Minibinder variants against a Cytophagales STAS/SEC14 domain-containing protein

The target is a STAS/SEC14 domain-containing protein from Cytophagales.

Target sequence: MMVSRPTRIYFENLVGSLLEHPDGYAIVQYNAGKRILTDLQAFLTHASQLLRTRSWNKILADQSAMAPFTEEESTWIKQYWLARSEQPIFGAIVLPEDVFARLSVNNLVSEAESAALTYRVFDNTIDAAAWLHTQS

Starting binder sequence: SNMTRQELFDKYYPEIVALAEQTGDPELTQKLADLAEWMYENISDPDRLERMFKKMVENIRERLQ

Predicted structure:
């Protein structure tokens, strides 16, 4: 019980939970299991709203339990990440345990890497949070 | 085990590539090889790296069945 608390749930649905961390970043925590596209769209739209409302530019994406992104999901995500090219977002990604889920994440972030997205991947939340803390 | 990160890469990388080649998909093979190289470059803890390499081998074998 031990980690500094992400003390506030901003939104959650079947895809996962969005948490506000007191150090000024959003935690995007994915559940296990298959998703439907509209639930993923709602989930990530709320994540963008949280960042905008708080004027935050940092995300910790905890994808450790996540099933692979489908091609449809990946296409939709890429369109929205590209649409946010006006300001940098720092993304610390805790990779899925499932290797094919990991591959889907790496393919997505490789294609989305641009001046607007700076990301780094990790195998645990402690290192991910530490890296985010060092970003300006 | 007490293997260094280099020893783990030398052990697991050829096995991962050989298993990936059995999928018969050259694009997937390259992506899995790149992922293994990426993990070696970016995971500094040898125990974590070993777990991730073992998971890769397991997952690719499951796919081949």

The structures and binding outcomes here are all predictions, with no experimental measurements behind them.

The first mutant carries L35I, in the binder's second helix, where Leu35 rests against target Arg102. Following this swap, the target is predicted to be bound far better than by the starting design. Ile35 keeps the Arg102 contact and also reaches target Val99 and Leu103, while binder Leu32 now meets Val99. Isoleucine branches closer to the backbone than leucine, which probably suits the shape of this largely nonpolar patch. The mutant becomes the parent, the best design so far and the one on which further swaps are made.

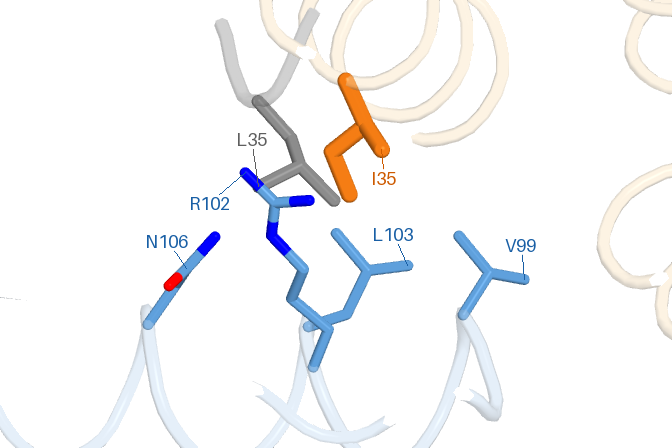
L35I beside target Val99, Arg102, Leu103 and Asn106, with the old side chain in gray, the new one in orange and target residues in blue. Dashes in these pictures mark polar contacts in a single prediction; only those that persist from model to model count as bonds in the text.

M56Y replaces a methionine in the binder's third helix that lies against target Val99. With M56Y introduced, the predicted affinity for the target falls sharply. No reliable bound arrangement emerges, so there are no new contacts to read. A rigid aromatic ring may be too bulky for a space that flexible methionine can adapt to. The parent keeps Met56.

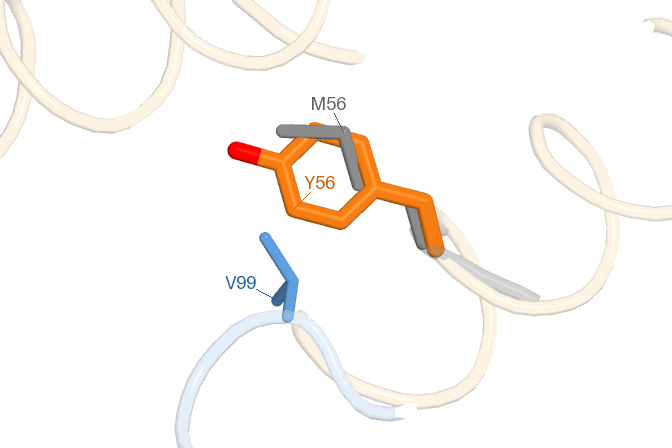
M56Y overlaid on the parent's pose, next to target Val99.

N59F and R63M are made together in the third helix. Binder Asn59 touches target Asp98, Val99 and Phe100 and hydrogen bonds to the Val99 backbone, while binder Arg63 leans on Phe100. Benchmarked against the parent, the double mutant ranks far lower for predicted binding. Its position on the target is uncertain. A phenylalanine side chain cannot make the hydrogen bond, which is one plausible cause, but the effects of the two swaps cannot be separated. Neither is kept.

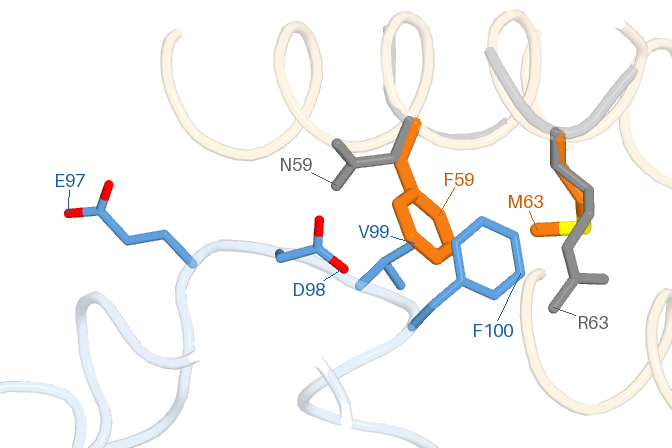
N59F and R63M overlaid on the parent's pose, with target Glu97, Asp98, Val99 and Phe100.

L28W and R63V change binder Leu28 in the second helix and Arg63 in the third, both of which touch target Phe100. Applied to this binder, the pair is predicted to be highly detrimental to binding. The mutant cannot be placed on the target with confidence. Enlarging one neighbor of Phe100 while shortening another may spoil the fit around its ring, though either swap could be responsible. The parent is unchanged.

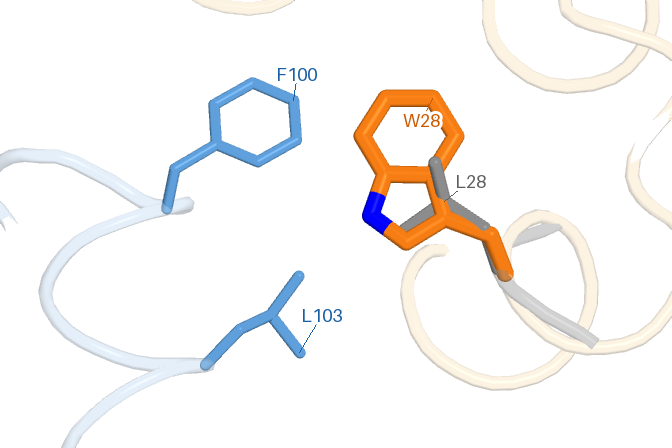
L28W overlaid on the parent's pose, near target Phe100 and Leu103.

The next mutant combines R48H and N59A. Binder Arg48, in the third helix, lies against target Asp123, forming a salt bridge with it and a hydrogen bond to its backbone; binder Asn59 sits against target Asp98, Val99 and Phe100. Together the swaps are expected to weaken binding. His48 still touches Asp123 but makes neither polar interaction, and Ala59 reaches only Phe100. Binder Trp38 gains contact with Asp123 and binder Lys55 pairs with target Glu97, apparently too little to offset what the shorter side chains give up. Both swaps are dropped.

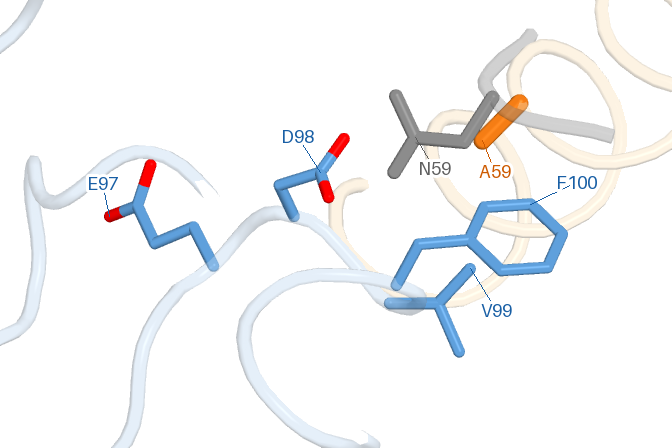
N59A with target Glu97, Asp98, Val99 and Phe100.

R48K alone exchanges the binder arginine that holds target Asp123 for another positively charged residue. Here is the call for R48K: predicted binding is up. Lys48 makes the same salt bridge, backbone hydrogen bond and close contact as arginine did, so the contacts do not explain the gain. The slimmer lysine tip may simply fit more easily. This mutant becomes the parent.

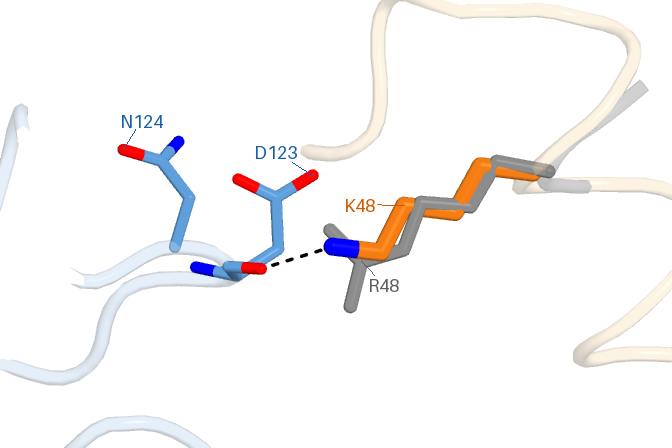
R48K beside target Asp123 and Asn124.

I43H sits in the loop between the binder's second and third helices, where Ile43 also touches target Asp123. Following I43H, the target is expected to be bound far more weakly than by the parent. His43 stays against Asp123 and hydrogen bonds to it, and binder Trp38 and Met39 gain contacts with target Asp123 and Arg102, respectively. However, binder Lys48 loses its salt bridge, and binder Met52 parts from target Leu95 and Glu97. The new bond seems to come at the expense of the surrounding fit, and Ile43 stays.

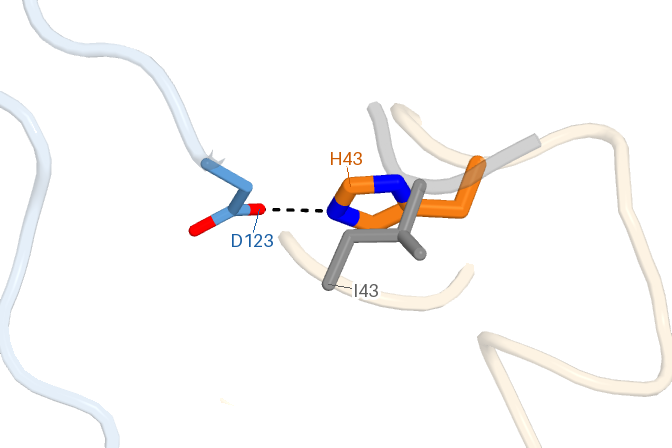
I43H next to target Asp123.

R63S shortens the binder arginine that rests on target Phe100. With R63S introduced, the computed affinity drops steeply. Ser63 still touches Phe100, while binder Met52 loses contact with target Leu95. Serine probably covers an aromatic ring much less well than arginine, with its long chain and flat, positively charged end. The swap is not kept.

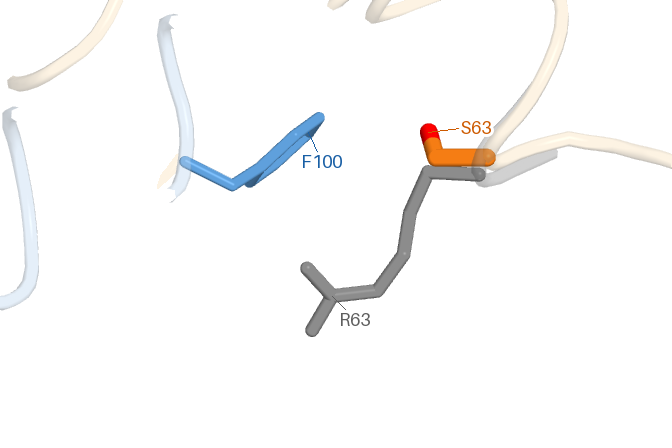
R63S next to target Phe100.

R63E reverses the charge of the same binder residue beside target Phe100. Set against the parent, the R63E mutant ranks far lower for predicted binding. No dependable complex is obtained. Glutamate is shorter than arginine, and a negative charge is a poor partner for an aromatic face, so both length and charge may matter here. The parent retains Arg63.

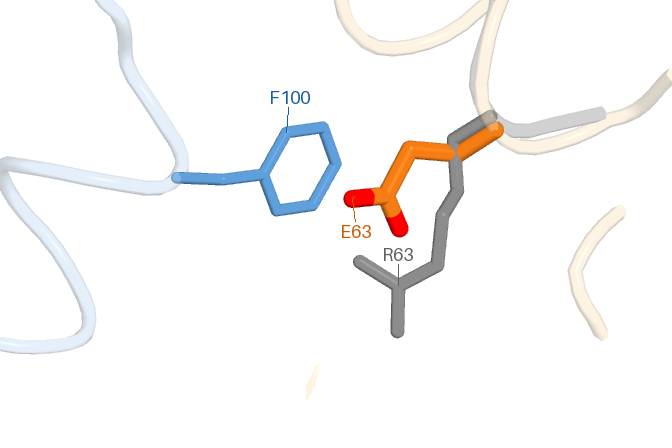
R63E overlaid on the parent's pose, beside target Phe100.

K48R and N59Q lengthen two binder side chains: Lys48, which is paired with target Asp123, and Asn59, which bonds to the backbone of target Val99 and touches its neighbors. In this binder, the combination is predicted to be very harmful to binding. Arg48 forms salt bridges with target Glu97 and Asp123, but lacks the backbone hydrogen bond and comes near the positive charge of target Arg102. Gln59 keeps the Val99 bond but loses target Phe100. Elsewhere, binder Lys55 pairs with Glu97 and binder Met52 leaves target Leu95. Repulsion and lost packing may outweigh the added salt bridges, with neither swap clearly to blame. Both are discarded.

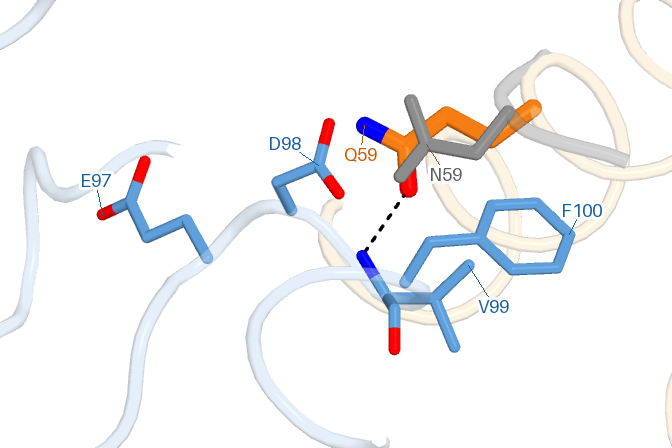
N59Q with target Glu97, Asp98, Val99 and Phe100.

K55N and M56A alter adjacent residues of the binder's third helix. Lys55 only grazes target Glu97, and Met56 lies against target Val99. The two swaps are expected to improve binding. Asn55 remains at the fringe of Glu97, Ala56 still contacts Val99, and binder Leu32 now reaches target Phe100, although binder Lys48 loses its salt bridge to target Asp123. A small residue at position 56 may let the helices settle more closely around Val99, which would agree with the tyrosine result, but neither swap is tested alone. Both are carried into the new parent.

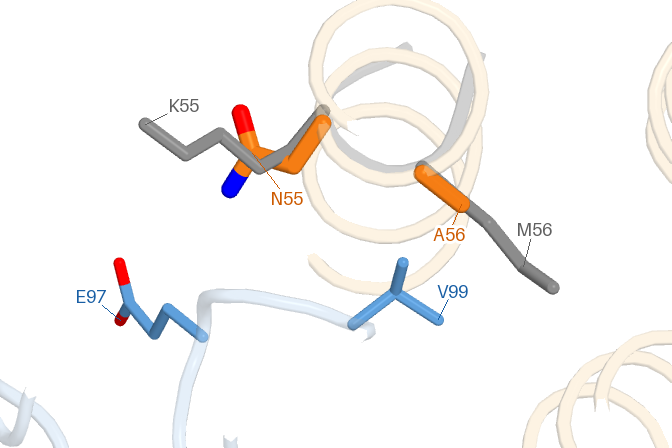
K55N and M56A beside target Glu97 and Val99.

N59Y replaces binder Asn59, which in this parent hydrogen bonds to target Asp98 as well as to the Val99 backbone, and touches both residues and Phe100. The prediction for N59Y is that binding is sharply down. The mutant has no well-defined position on the target. A large ring probably cannot fit where the small amide makes its bonds. Asn59 is retained.

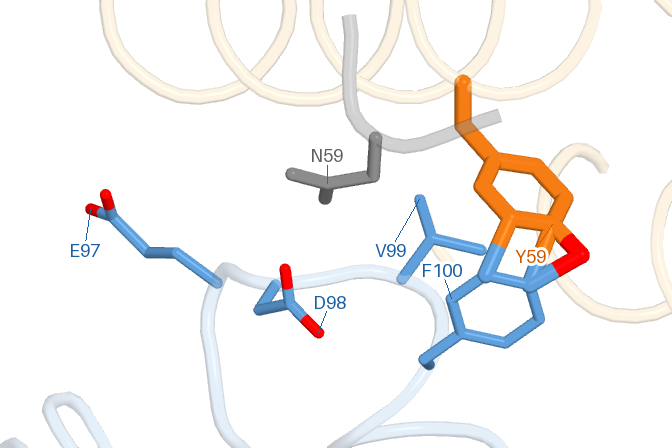
N59Y overlaid on the parent's pose, with target Glu97, Asp98, Val99 and Phe100.

N59V puts a compact nonpolar side chain in place of the same binder amide, next to target Asp98, Val99 and Phe100. After this swap, the target is predicted to be bound much less well than by the parent. Again the bound arrangement is uncertain. Valine is close to asparagine in size but has no side-chain hydrogen bonding group, which suggests that being small is not enough here. The parent stands.

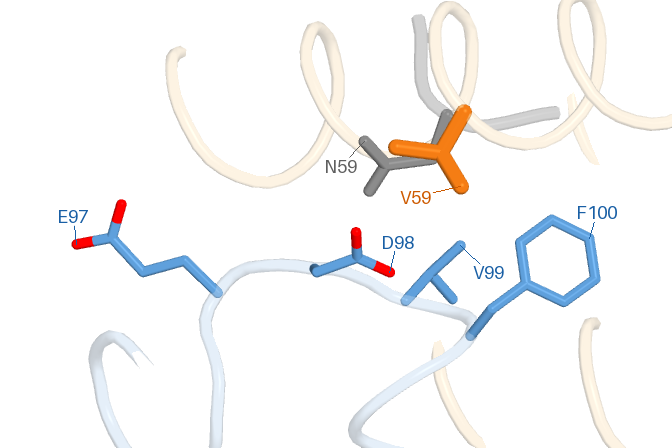
N59V overlaid on the parent's pose, near target Glu97, Asp98, Val99 and Phe100.

K48R is now made by itself, at the binder lysine that touches target Asp123 and bonds to its backbone. With arginine restored, the modelled affinity falls. Arg48 makes only glancing contact with Asp123, and the hydrogen bond is gone. This agrees with the earlier comparison of the two residues and suggests that lysine is easier to seat at this site. Lys48 stays.

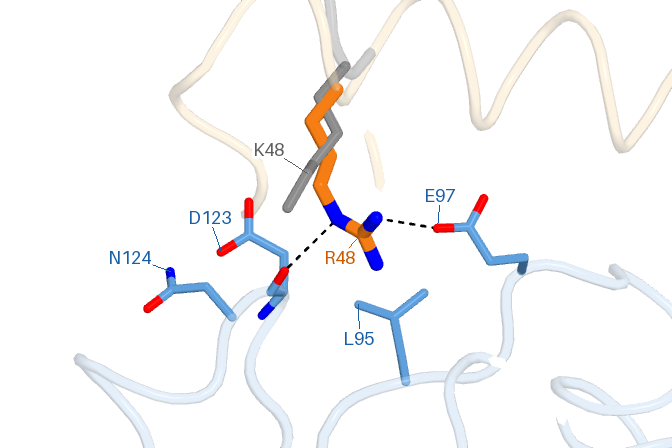
K48R with target Leu95, Glu97, Asp123 and Asn124.

N59E introduces an acid where binder Asn59 bonds to target Asp98 and the Val99 backbone. Compared with the parent, this mutant ranks far lower for computed binding. Glu59 still touches target Asp98, Val99 and Phe100 and keeps a backbone hydrogen bond, but the bond to Asp98 gives way to a close approach of negative charges. That repulsion is the likely cost, and the swap is dropped.

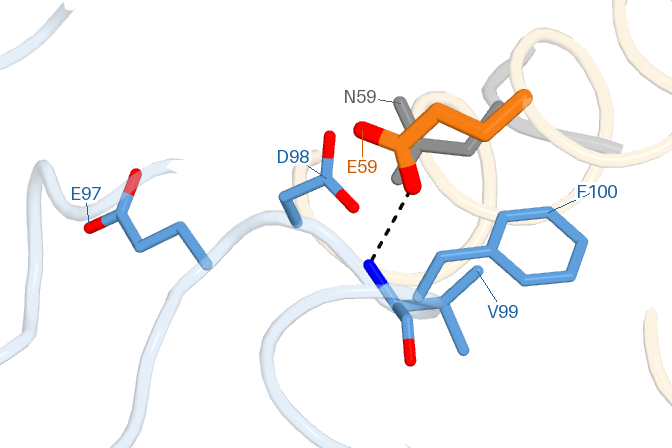
N59E beside target Glu97, Asp98, Val99 and Phe100.

I43Y places an aromatic residue in the binder loop, where Ile43 rests against target Asp123. Applied to the parent, I43Y is predicted to be detrimental to binding. Tyr43 keeps that contact and hydrogen bonds to target Arg102; binder Trp38 also reaches Asp123, and binder Asn55 bonds to the backbone of target Glu97. Meanwhile binder Ile35, Lys48 and Met52 lose their packing against target Val99, Asp123 and Leu95, respectively. As with histidine, the ring appears to gain polar contacts by disturbing the fit elsewhere. It is not carried forward.

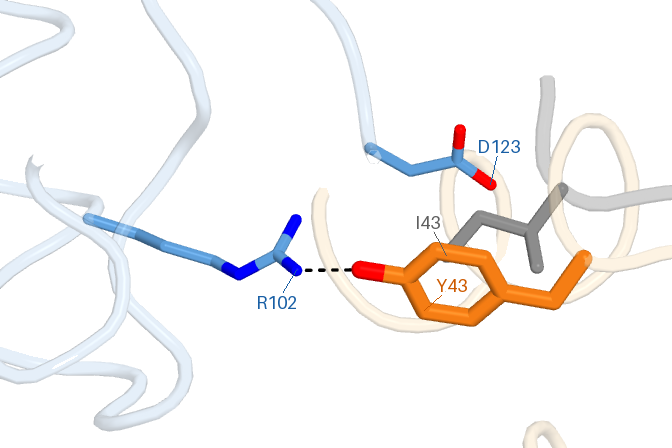
I43Y with target Arg102 and Asp123.

I43V trims a methyl group from the same binder isoleucine beside target Asp123. The swap is expected to weaken binding greatly. Val43 still touches Asp123, and the only contact lost is between binder Met52 and target Glu97, which hardly accounts for so large an effect. The loop may depend on the exact shape of isoleucine, which the parent keeps.

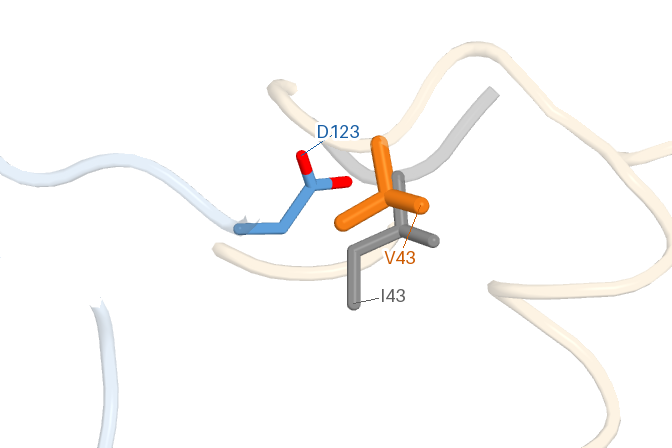
I43V next to target Asp123.

R51K changes binder Arg51, a third-helix residue that forms a salt bridge with target Glu97. The call for R51K is that predicted binding is about flat. Lys51 has no consistent contact with the target, while binder Asn55 gains a hydrogen bond to the Glu97 backbone. Either the salt bridge contributes little or the new bond makes up for it. The parent keeps Arg51.

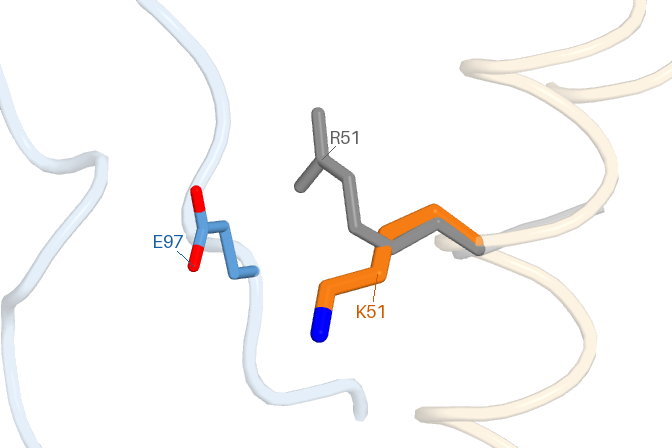
R51K next to target Glu97.

I35S puts a small polar residue where binder Ile35 lies against target Val99, Arg102 and Leu103. Following I35S, the target is predicted to be bound less well than by the parent. Ser35 hydrogen bonds to Arg102 but gives up the isoleucine's packing, and binder Leu32 picks up contact with Leu103. These gains probably do not replace the nonpolar surface that isoleucine buries. The swap is not kept.

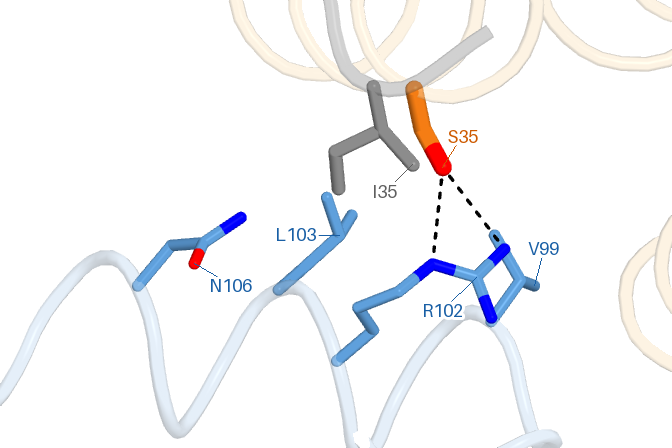
I35S with target Val99, Arg102, Leu103 and Asn106.

The best design of the series carries L35I, R48K, K55N and M56A. It is predicted to bind far better than the starting design, and its interface is modelled with confidence.

Final binder sequence: SNMTRQELFDKYYPEIVALAEQTGDPELTQKLADIAEWMYENISDPDKLERMFKNAVENIRERLQ

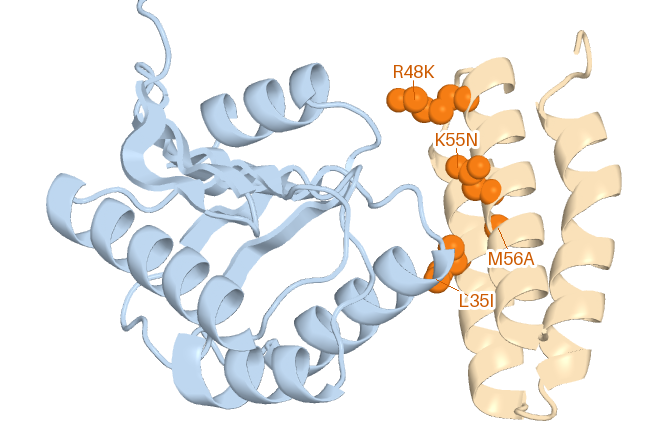
The whole final complex, with the target in pale blue, the binder in pale orange and the side chains that differ from the start as orange spheres.

The predictions favor a binder that fits closely around target Val99, Phe100, Arg102 and Leu103. At binder position 35, isoleucine does better there than leucine or serine. Binder Leu32, Ile60 and Arg63 surround Phe100, and the long, positive arginine is preferred in every comparison at position 63. At binder position 56, alanine is favored when paired with Asn55, whereas tyrosine is strongly disfavored. Position 59 calls for asparagine, a short neutral amide able to bond to target Asp98 and the Val99 backbone; aromatic, nonpolar and acidic replacements all fare worse.

Around target Asp123, the predictions favor isoleucine at binder position 43 and lysine at 48, the latter bonded to the target backbone. Binder Arg51 can become lysine with little predicted change. Binder Lys31 (against target Leu103 and Asn107), Trp38 (against Arg102 and Val121) and Met52 (against Leu95 and Glu97) complete the interface, though their preferences are untested. The changes to avoid are rings at binder positions 43, 56 and 59, a shorter side chain at 43 or 63, negative charge at 59 or 63, and swaps that add a hydrogen bond or salt bridge at the cost of existing packing.